Antibody Fv variants against a bacterial DUF4168 domain-containing protein

The target is a bacterial DUF4168 domain-containing protein: MKKLITLCLFALTLLLSSQNMTAQNTLEINAEANSKTKALRKTVKFEETKMDAVYKAYQSYGIAYKKIRSDLEGNADRLKKIDTFLDSQLGEILTEEQYIIYLKYFRDK

The starting Fv, with each chain numbered sequentially, is: VH: QVQLVQSGAEVKKPGASVKVSCKAFGYTFTDNFMHWVRQAPGQGLEWVGWIKPDDGKTNYAQKFQGRVTMTRDTSISTAYMELSRLRSDDTAVYYCARNGGGAVGLAIWGQGTMVTVSS VL: DIQMTQSPSSVSASVGDRVTIACRASESIIKLLNWYQQRPGKAPQLLIYAASVLQSGVPSRFSGSGSGTDFTLTINSLQPEDFATYYCQQKDLKGSTFGGGTKLEIK

This is the structural model for those sequences.
């Protein structure tokens, strides 16, 4: 019991002590995901019940993008993969009409 | 399981009309556009048009404007394509097809309906 | 109307080969490009949508790339079941156009 609690506290301490940059990154990722979710909904008018799924798709994208943003040219293949994964996730969430609008205006290149 | 089942083969004379049906199973019929695509023997695929089953709005390829009418009956989850003033070059297999989820690709296809137009 | 030009019209290849099929749009279609496989006597089957997204159940030896006007389908390590005709398709709410097809034949 005591050794298991000590290990959990140590693991929690490691998470907390490394979190200054991680916490700032998480706030930025979540804010960007929320912003992109609202912008998409304003344009394509997807149902409110899909808000969380769209937000989670953009959040996942933000997490992966942040890992490569310091060297996008050196990570071009990874960038294509995370873009394709976002397109796949939104393809399961949006209707055909909404998805076409997404590709035209939110995936410009 | 999601499935589209089409009506059987038709033989028609030039000038006649044909109405092909496509019955949907395993999903909410009004959630997706229904597309129609044809293929003449030995030829490529040709898009005919789509219908929105929820409100009945349609969009037809310009080649078929004035000769094609797409309708649906939501009570039996069935889409229809009617082609009038048939000519011999309308001989083809006619497919109905639906998107997979919200994606733009046609993931679900009917088995096809052969329409033969001959004198 | 958007024209879709597909090349080559046919290709002969052996099992294990890498095959690339090209599709060109007459104007930008962004990523609104799908790929289909059709075996003789069968309905087409969706392989790839949005230029690069694999449809569920499609083997990873298939890949798609491109944006704008120039698109490719690549089959790595060709298998016996891959001998079929391949079509690209531009599709948006205003309409759709298929390419002329590429017949992939066993050498």

All structures and outcomes described here are computed predictions, and none has been tested in the laboratory.

The first mutant changes VL tyrosine 49 to methionine, and predicted affinity falls. In the starting design, which remains the baseline, this framework tyrosine rests against target Tyr99. The mutant cannot be placed reliably on the target, but a flexible methionine is plausibly a poor substitute for contact between two aromatic rings.

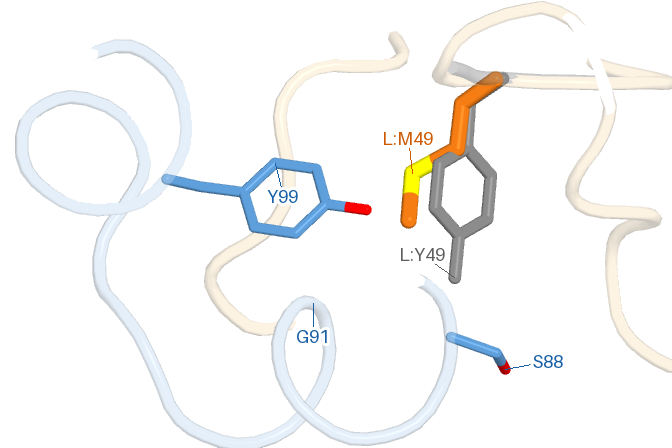
VL tyrosine 49 to methionine, with the old side chain in gray, the new one in orange and target Ser88, Gly91 and Tyr99 in blue. Throughout, dashed lines are the polar contacts of just the one model drawn; the text follows the consensus of the predictions, so the two can differ.

Mutating VH histidine 35 to arginine also lowers predicted affinity. The CDR-H1 histidine hydrogen-bonds to target Glu96. Arginine could in principle pair with that carboxylate, yet no dependable complex emerges, suggesting that the longer side chain does not fit here.

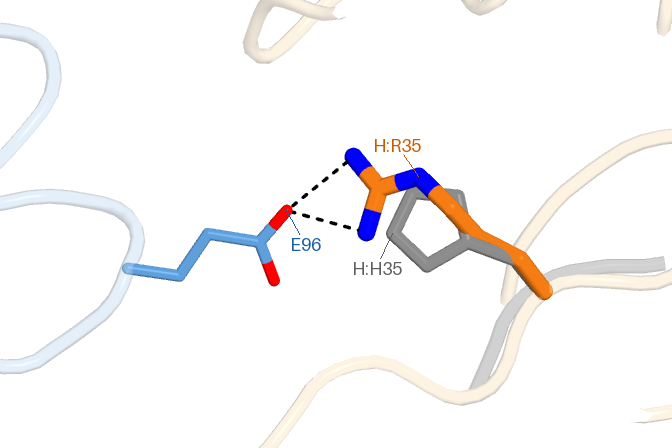
VH histidine 35 to arginine, with target Glu96.

With VH alanine 103 to glycine, predicted affinity rises, and the mutant becomes the baseline. This CDR-H3 position keeps its backbone hydrogen bond to target Gly91, while neighboring VH Gly102 loses one to target Glu96. The contacts do not explain the gain, though removing the methyl group may let the loop settle more comfortably.

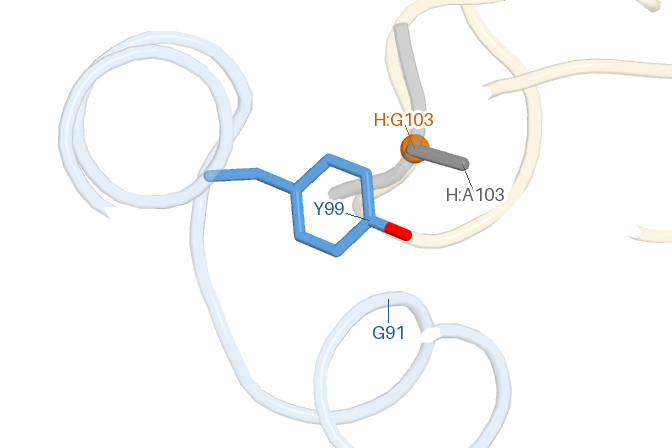
VH alanine 103 to glycine, with target Gly91 and Tyr99.

Changing VL leucine 32 to isoleucine makes predicted affinity fall sharply. The CDR-L1 leucine lies against Ile100, Leu103 and Lys104 on a target helix, and the mutant's binding mode is uncertain. Both residues are hydrophobic and equal in size, so shape probably matters, since isoleucine branches closer to the backbone.

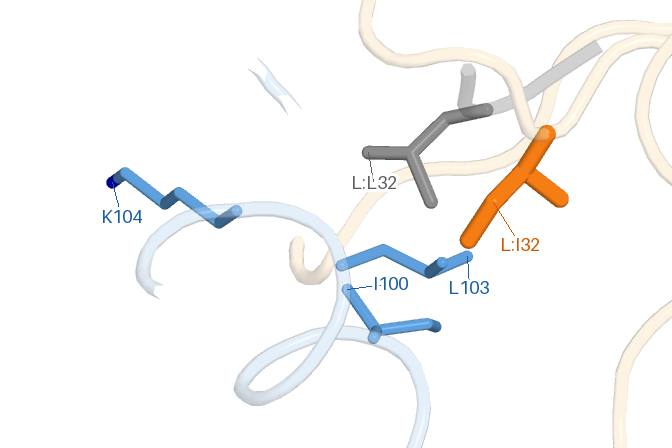
VL leucine 32 to isoleucine, with target Ile100, Leu103 and Lys104.

The next mutant combines VL serine 52 to lysine with VL lysine 91 to asparagine, and predicted affinity falls steeply. In the baseline, Ser52 in CDR-L2 hydrogen-bonds to target Thr84, and Lys91 in CDR-L3 forms a salt bridge with target Glu96. Asparagine lacks that charge and lysine is much longer than serine, but no reliable structure results, and neither mutation can be singled out.

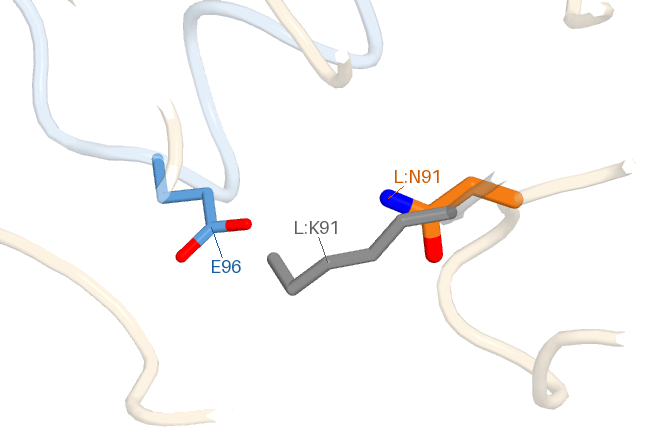
VL lysine 91 to asparagine, with target Glu96.

Mutating VH asparagine 32 to glycine raises predicted affinity, and the change is carried forward. Neither residue makes a persistent target contact from this CDR-H1 position. The effect may be indirect, perhaps through the conformation of the loop that carries VH Phe33.

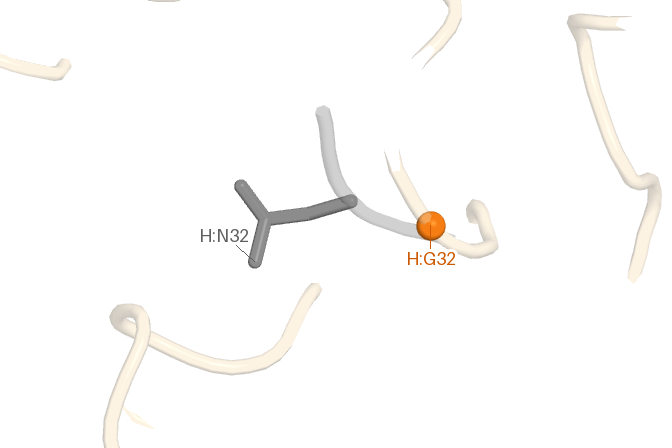
VH asparagine 32 to glycine, with no target residue near enough to be drawn.

When VH glycine 101 to leucine is paired with VL leucine 93 to serine, predicted affinity falls far below the baseline. Gly101 in CDR-H3 only grazes target Gly91 and Glu92, whereas Leu93 in CDR-L3 packs against target Glu97 and Ile100. The mutant has no well-defined pose. Crowding at the first site, lost hydrophobic contact at the second, or both could be responsible.

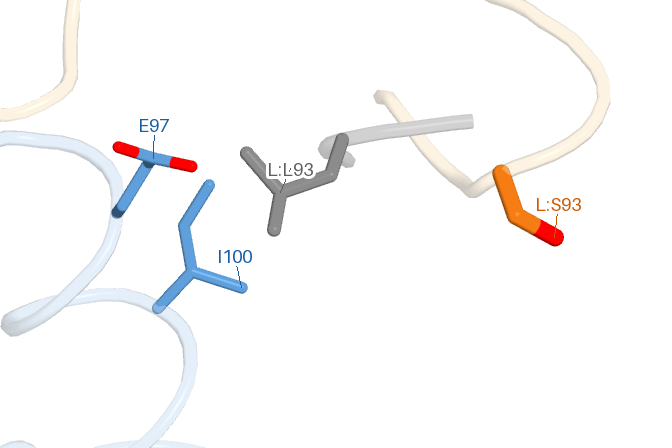
VL leucine 93 to serine, overlaid on the baseline pose, with target Glu97 and Ile100.

Combining VL leucine 32 to valine with VL valine 53 to asparagine causes a large fall in predicted affinity. The shorter Val32 just reaches target Ile100 and Leu103 and no longer meets Lys104. In CDR-L2, Asn53 contacts target Thr84 where valine lay against Asp87 and Ser88. VL Tyr49 and Ala50 both lose target Tyr99, and Ala50 also loses Leu103. VH Phe33 gains a backbone hydrogen bond to target Glu96, which apparently cannot offset the loosened hydrophobic packing.

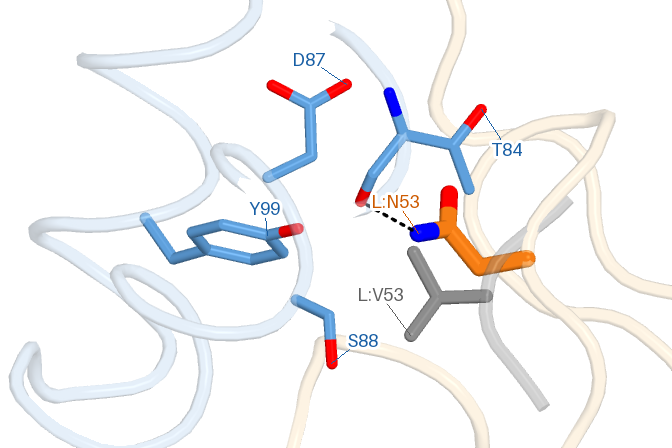
VL valine 53 to asparagine, with target Thr84, Asp87, Ser88 and Tyr99.

With VL aspartate 92 to phenylalanine, predicted affinity again falls sharply. The CDR-L3 aspartate forms a salt bridge with target Lys104. Phenylalanine removes the charge and adds a bulky ring, but the modelled complex is too uncertain to show which matters more.

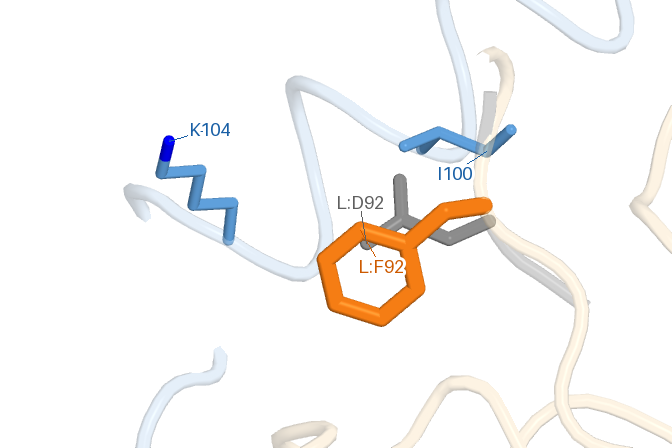
VL aspartate 92 to phenylalanine, with target Ile100 and Lys104.

A mutant carrying VL isoleucine 30 to leucine and VL leucine 32 to tyrosine shows a steep fall in predicted affinity. Both original CDR-L1 residues touch target Lys104, and Leu32 also covers Ile100 and Leu103. No trustworthy pose is obtained. Tyrosine may be too large and polar for this patch, although its effect is not separated from that of VL Leu30.

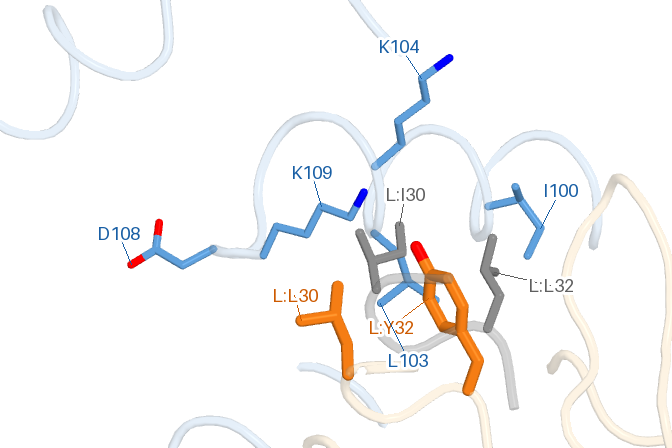
VL isoleucine 30 to leucine and leucine 32 to tyrosine, with target Ile100, Leu103, Lys104, Asp108 and Lys109.

Changing VL isoleucine 30 to glutamate raises predicted affinity and sets a new baseline. Glutamate keeps the packing against target Lys104, while VL Asp92 loses its salt bridge to that lysine. An acidic residue probably suits this region, which also holds target Arg107 and Lys109. The result further suggests that the phenylalanine at VL position 92 suffers from more than a missing salt bridge.

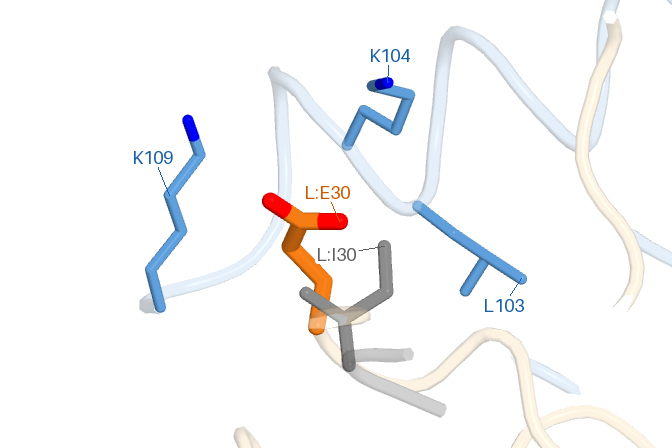
VL isoleucine 30 to glutamate, with target Leu103, Lys104 and Lys109.

Mutating VH glycine 102 to tyrosine lowers predicted affinity greatly. The CDR-H3 glycine only brushes target Gly91, and the mutant cannot be positioned with confidence. So light a contact does not explain the loss, but the loop may need glycine's backbone freedom or lack room for a ring.

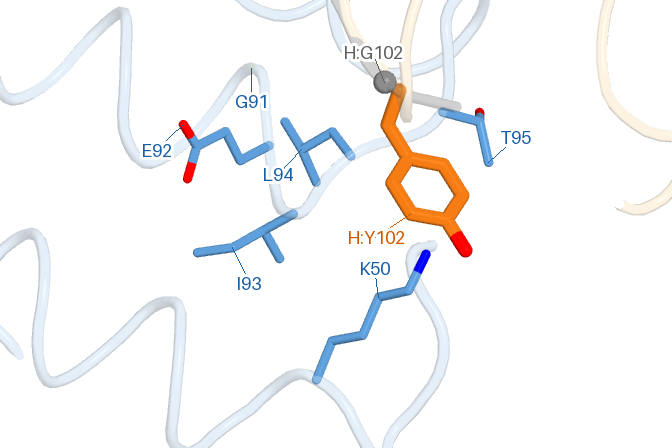
VH glycine 102 to tyrosine, with target Lys50 and Gly91 through Thr95.

With VH asparagine 99 to arginine and VL lysine 91 to arginine together, predicted affinity rises, and both mutations join the baseline. Asn99 in CDR-H3 contacts only target Glu96, whereas Arg99 also lies along Thr95 and hydrogen-bonds to the backbone of Leu94. VL Arg91 preserves the salt bridge to target Glu96 and adds packing against Ile100. Both arginines appear to use their reach to extend the interface, though their separate contributions are unknown.

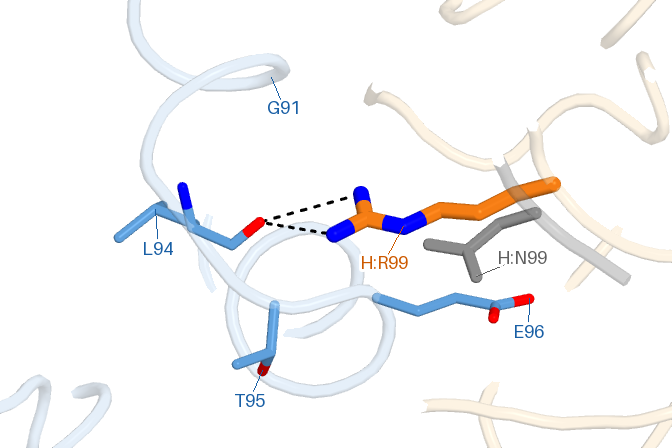
VH asparagine 99 to arginine, with target Gly91, Leu94, Thr95 and Glu96.

The mutation VH phenylalanine 33 to valine makes predicted affinity fall. The CDR-H1 ring spans target Glu96 and Glu97, while valine reaches only Glu96. The smaller contact surface is the likely cause.

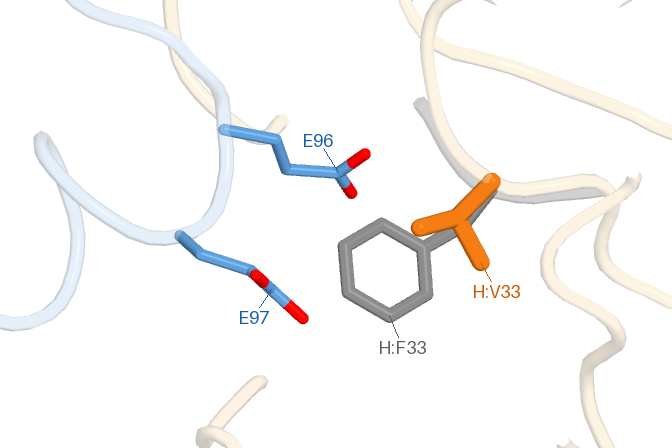
VH phenylalanine 33 to valine, with target Glu96 and Glu97.

Pairing VL leucine 32 to serine with VL arginine 91 to tryptophan produces a large fall in predicted affinity. In the baseline, the leucine covers target Ile100 and Leu103, and the arginine pairs with Glu96 while touching Ile100. The mutant's placement is unresolved. Serine offers little hydrophobic surface and tryptophan cannot form a salt bridge, so either could contribute.

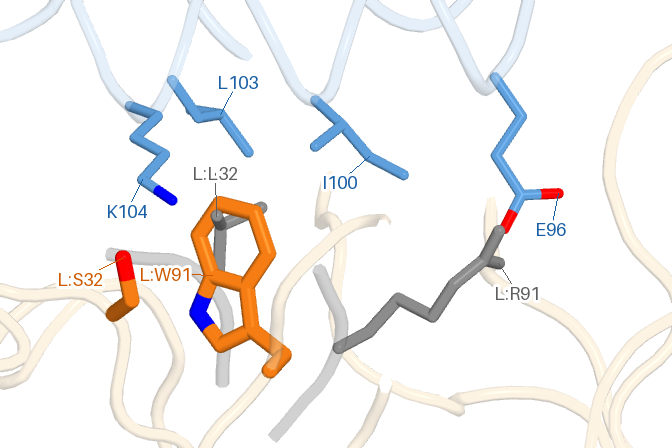
VL leucine 32 to serine and arginine 91 to tryptophan, with target Glu96, Ile100, Leu103 and Lys104.

When VL glutamate 30 to glycine accompanies VL valine 53 to isoleucine, predicted affinity falls. In the current baseline, Glu30 both packs against target Lys104 and forms a salt bridge with it, whereas glycine merely skims Leu103 and Lys104. Ile53 keeps valine's contacts with target Asp87 and Ser88. Elsewhere, VH Arg99 trades target Leu94 and Thr95 for a salt bridge with Glu96, and VH Gly103 loses its hydrogen bond to target Gly91. Target Leu103 gains packing from VH Val104 and a backbone hydrogen bond with VL Lys31, but these gains seem not to repay the losses.

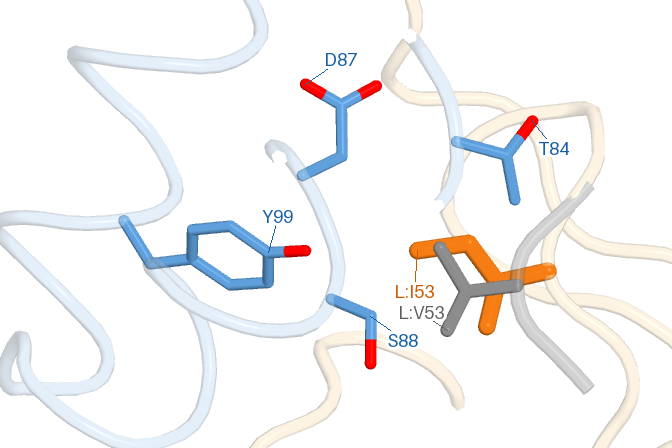
VL valine 53 to isoleucine, with target Thr84, Asp87, Ser88 and Tyr99.

With VL leucine 32 to phenylalanine, predicted affinity falls sharply. The ring contacts target Leu103 and Lys104 instead of Ile100 and Leu103, and the Fv shifts on the target. VH Arg99 moves from target Leu94 and Thr95 to Gly91, and VH Gly103 loses its bond to that glycine, while VH Asp31 and Phe33 gain backbone hydrogen bonds to target Glu96. The larger side chain appears to displace contacts well beyond its own site.

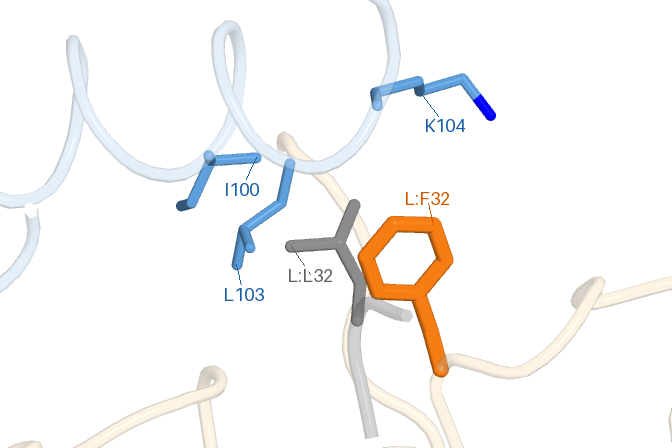
VL leucine 32 to phenylalanine, with target Ile100, Leu103 and Lys104.

The best design combines VH asparagine 32 to glycine, asparagine 99 to arginine and alanine 103 to glycine with VL isoleucine 30 to glutamate and lysine 91 to arginine. Its predicted affinity is far above that of the starting Fv, and its interface is modelled with confidence. Its sequence is: VH: QVQLVQSGAEVKKPGASVKVSCKAFGYTFTDGFMHWVRQAPGQGLEWVGWIKPDDGKTNYAQKFQGRVTMTRDTSISTAYMELSRLRSDDTAVYYCARRGGGGVGLAIWGQGTMVTVSS VL: DIQMTQSPSSVSASVGDRVTIACRASESIEKLLNWYQQRPGKAPQLLIYAASVLQSGVPSRFSGSGSGTDFTLTINSLQPEDFATYYCQQRDLKGSTFGGGTKLEIK

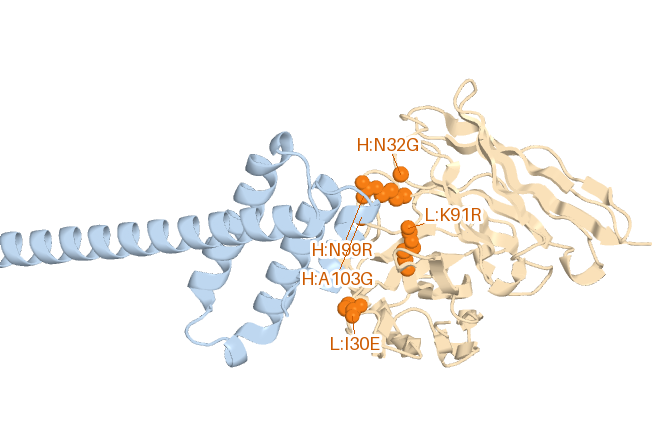
The whole final complex, with the target in pale blue, the Fv in pale orange and the side chains that differ from the start as orange spheres.

The predictions favor a binder that fits closely over target Tyr99, Ile100 and Leu103. Leucine is preferred at VL position 32: isoleucine and phenylalanine each lower predicted affinity sharply, as do double mutants containing valine, tyrosine or serine there. An aromatic VL Tyr49, together with nonpolar VL Ala50, VL Leu93 and VH Val104, completes this patch, while VL Ser52 and Val53 meet target Thr84, Asp87 and Ser88.

Around that patch, the predictions favor complementary charge and sufficient reach. Target Glu96 and Glu97 are met by basic VL Arg91 and VH Lys52 and by the broad ring of VH Phe33, with VH Arg99 reaching the target backbone at Leu94. Target Lys104 is met by acidic VL Glu30. Glycine is favored at VH positions 102 and 103, where CDR-H3 approaches target Gly91, and at VH position 32. The changes to avoid are added bulk at VH positions 35 and 102 or VL position 92, loss of the rings at VH position 33 and VL position 49, and reshaping of VL Leu32.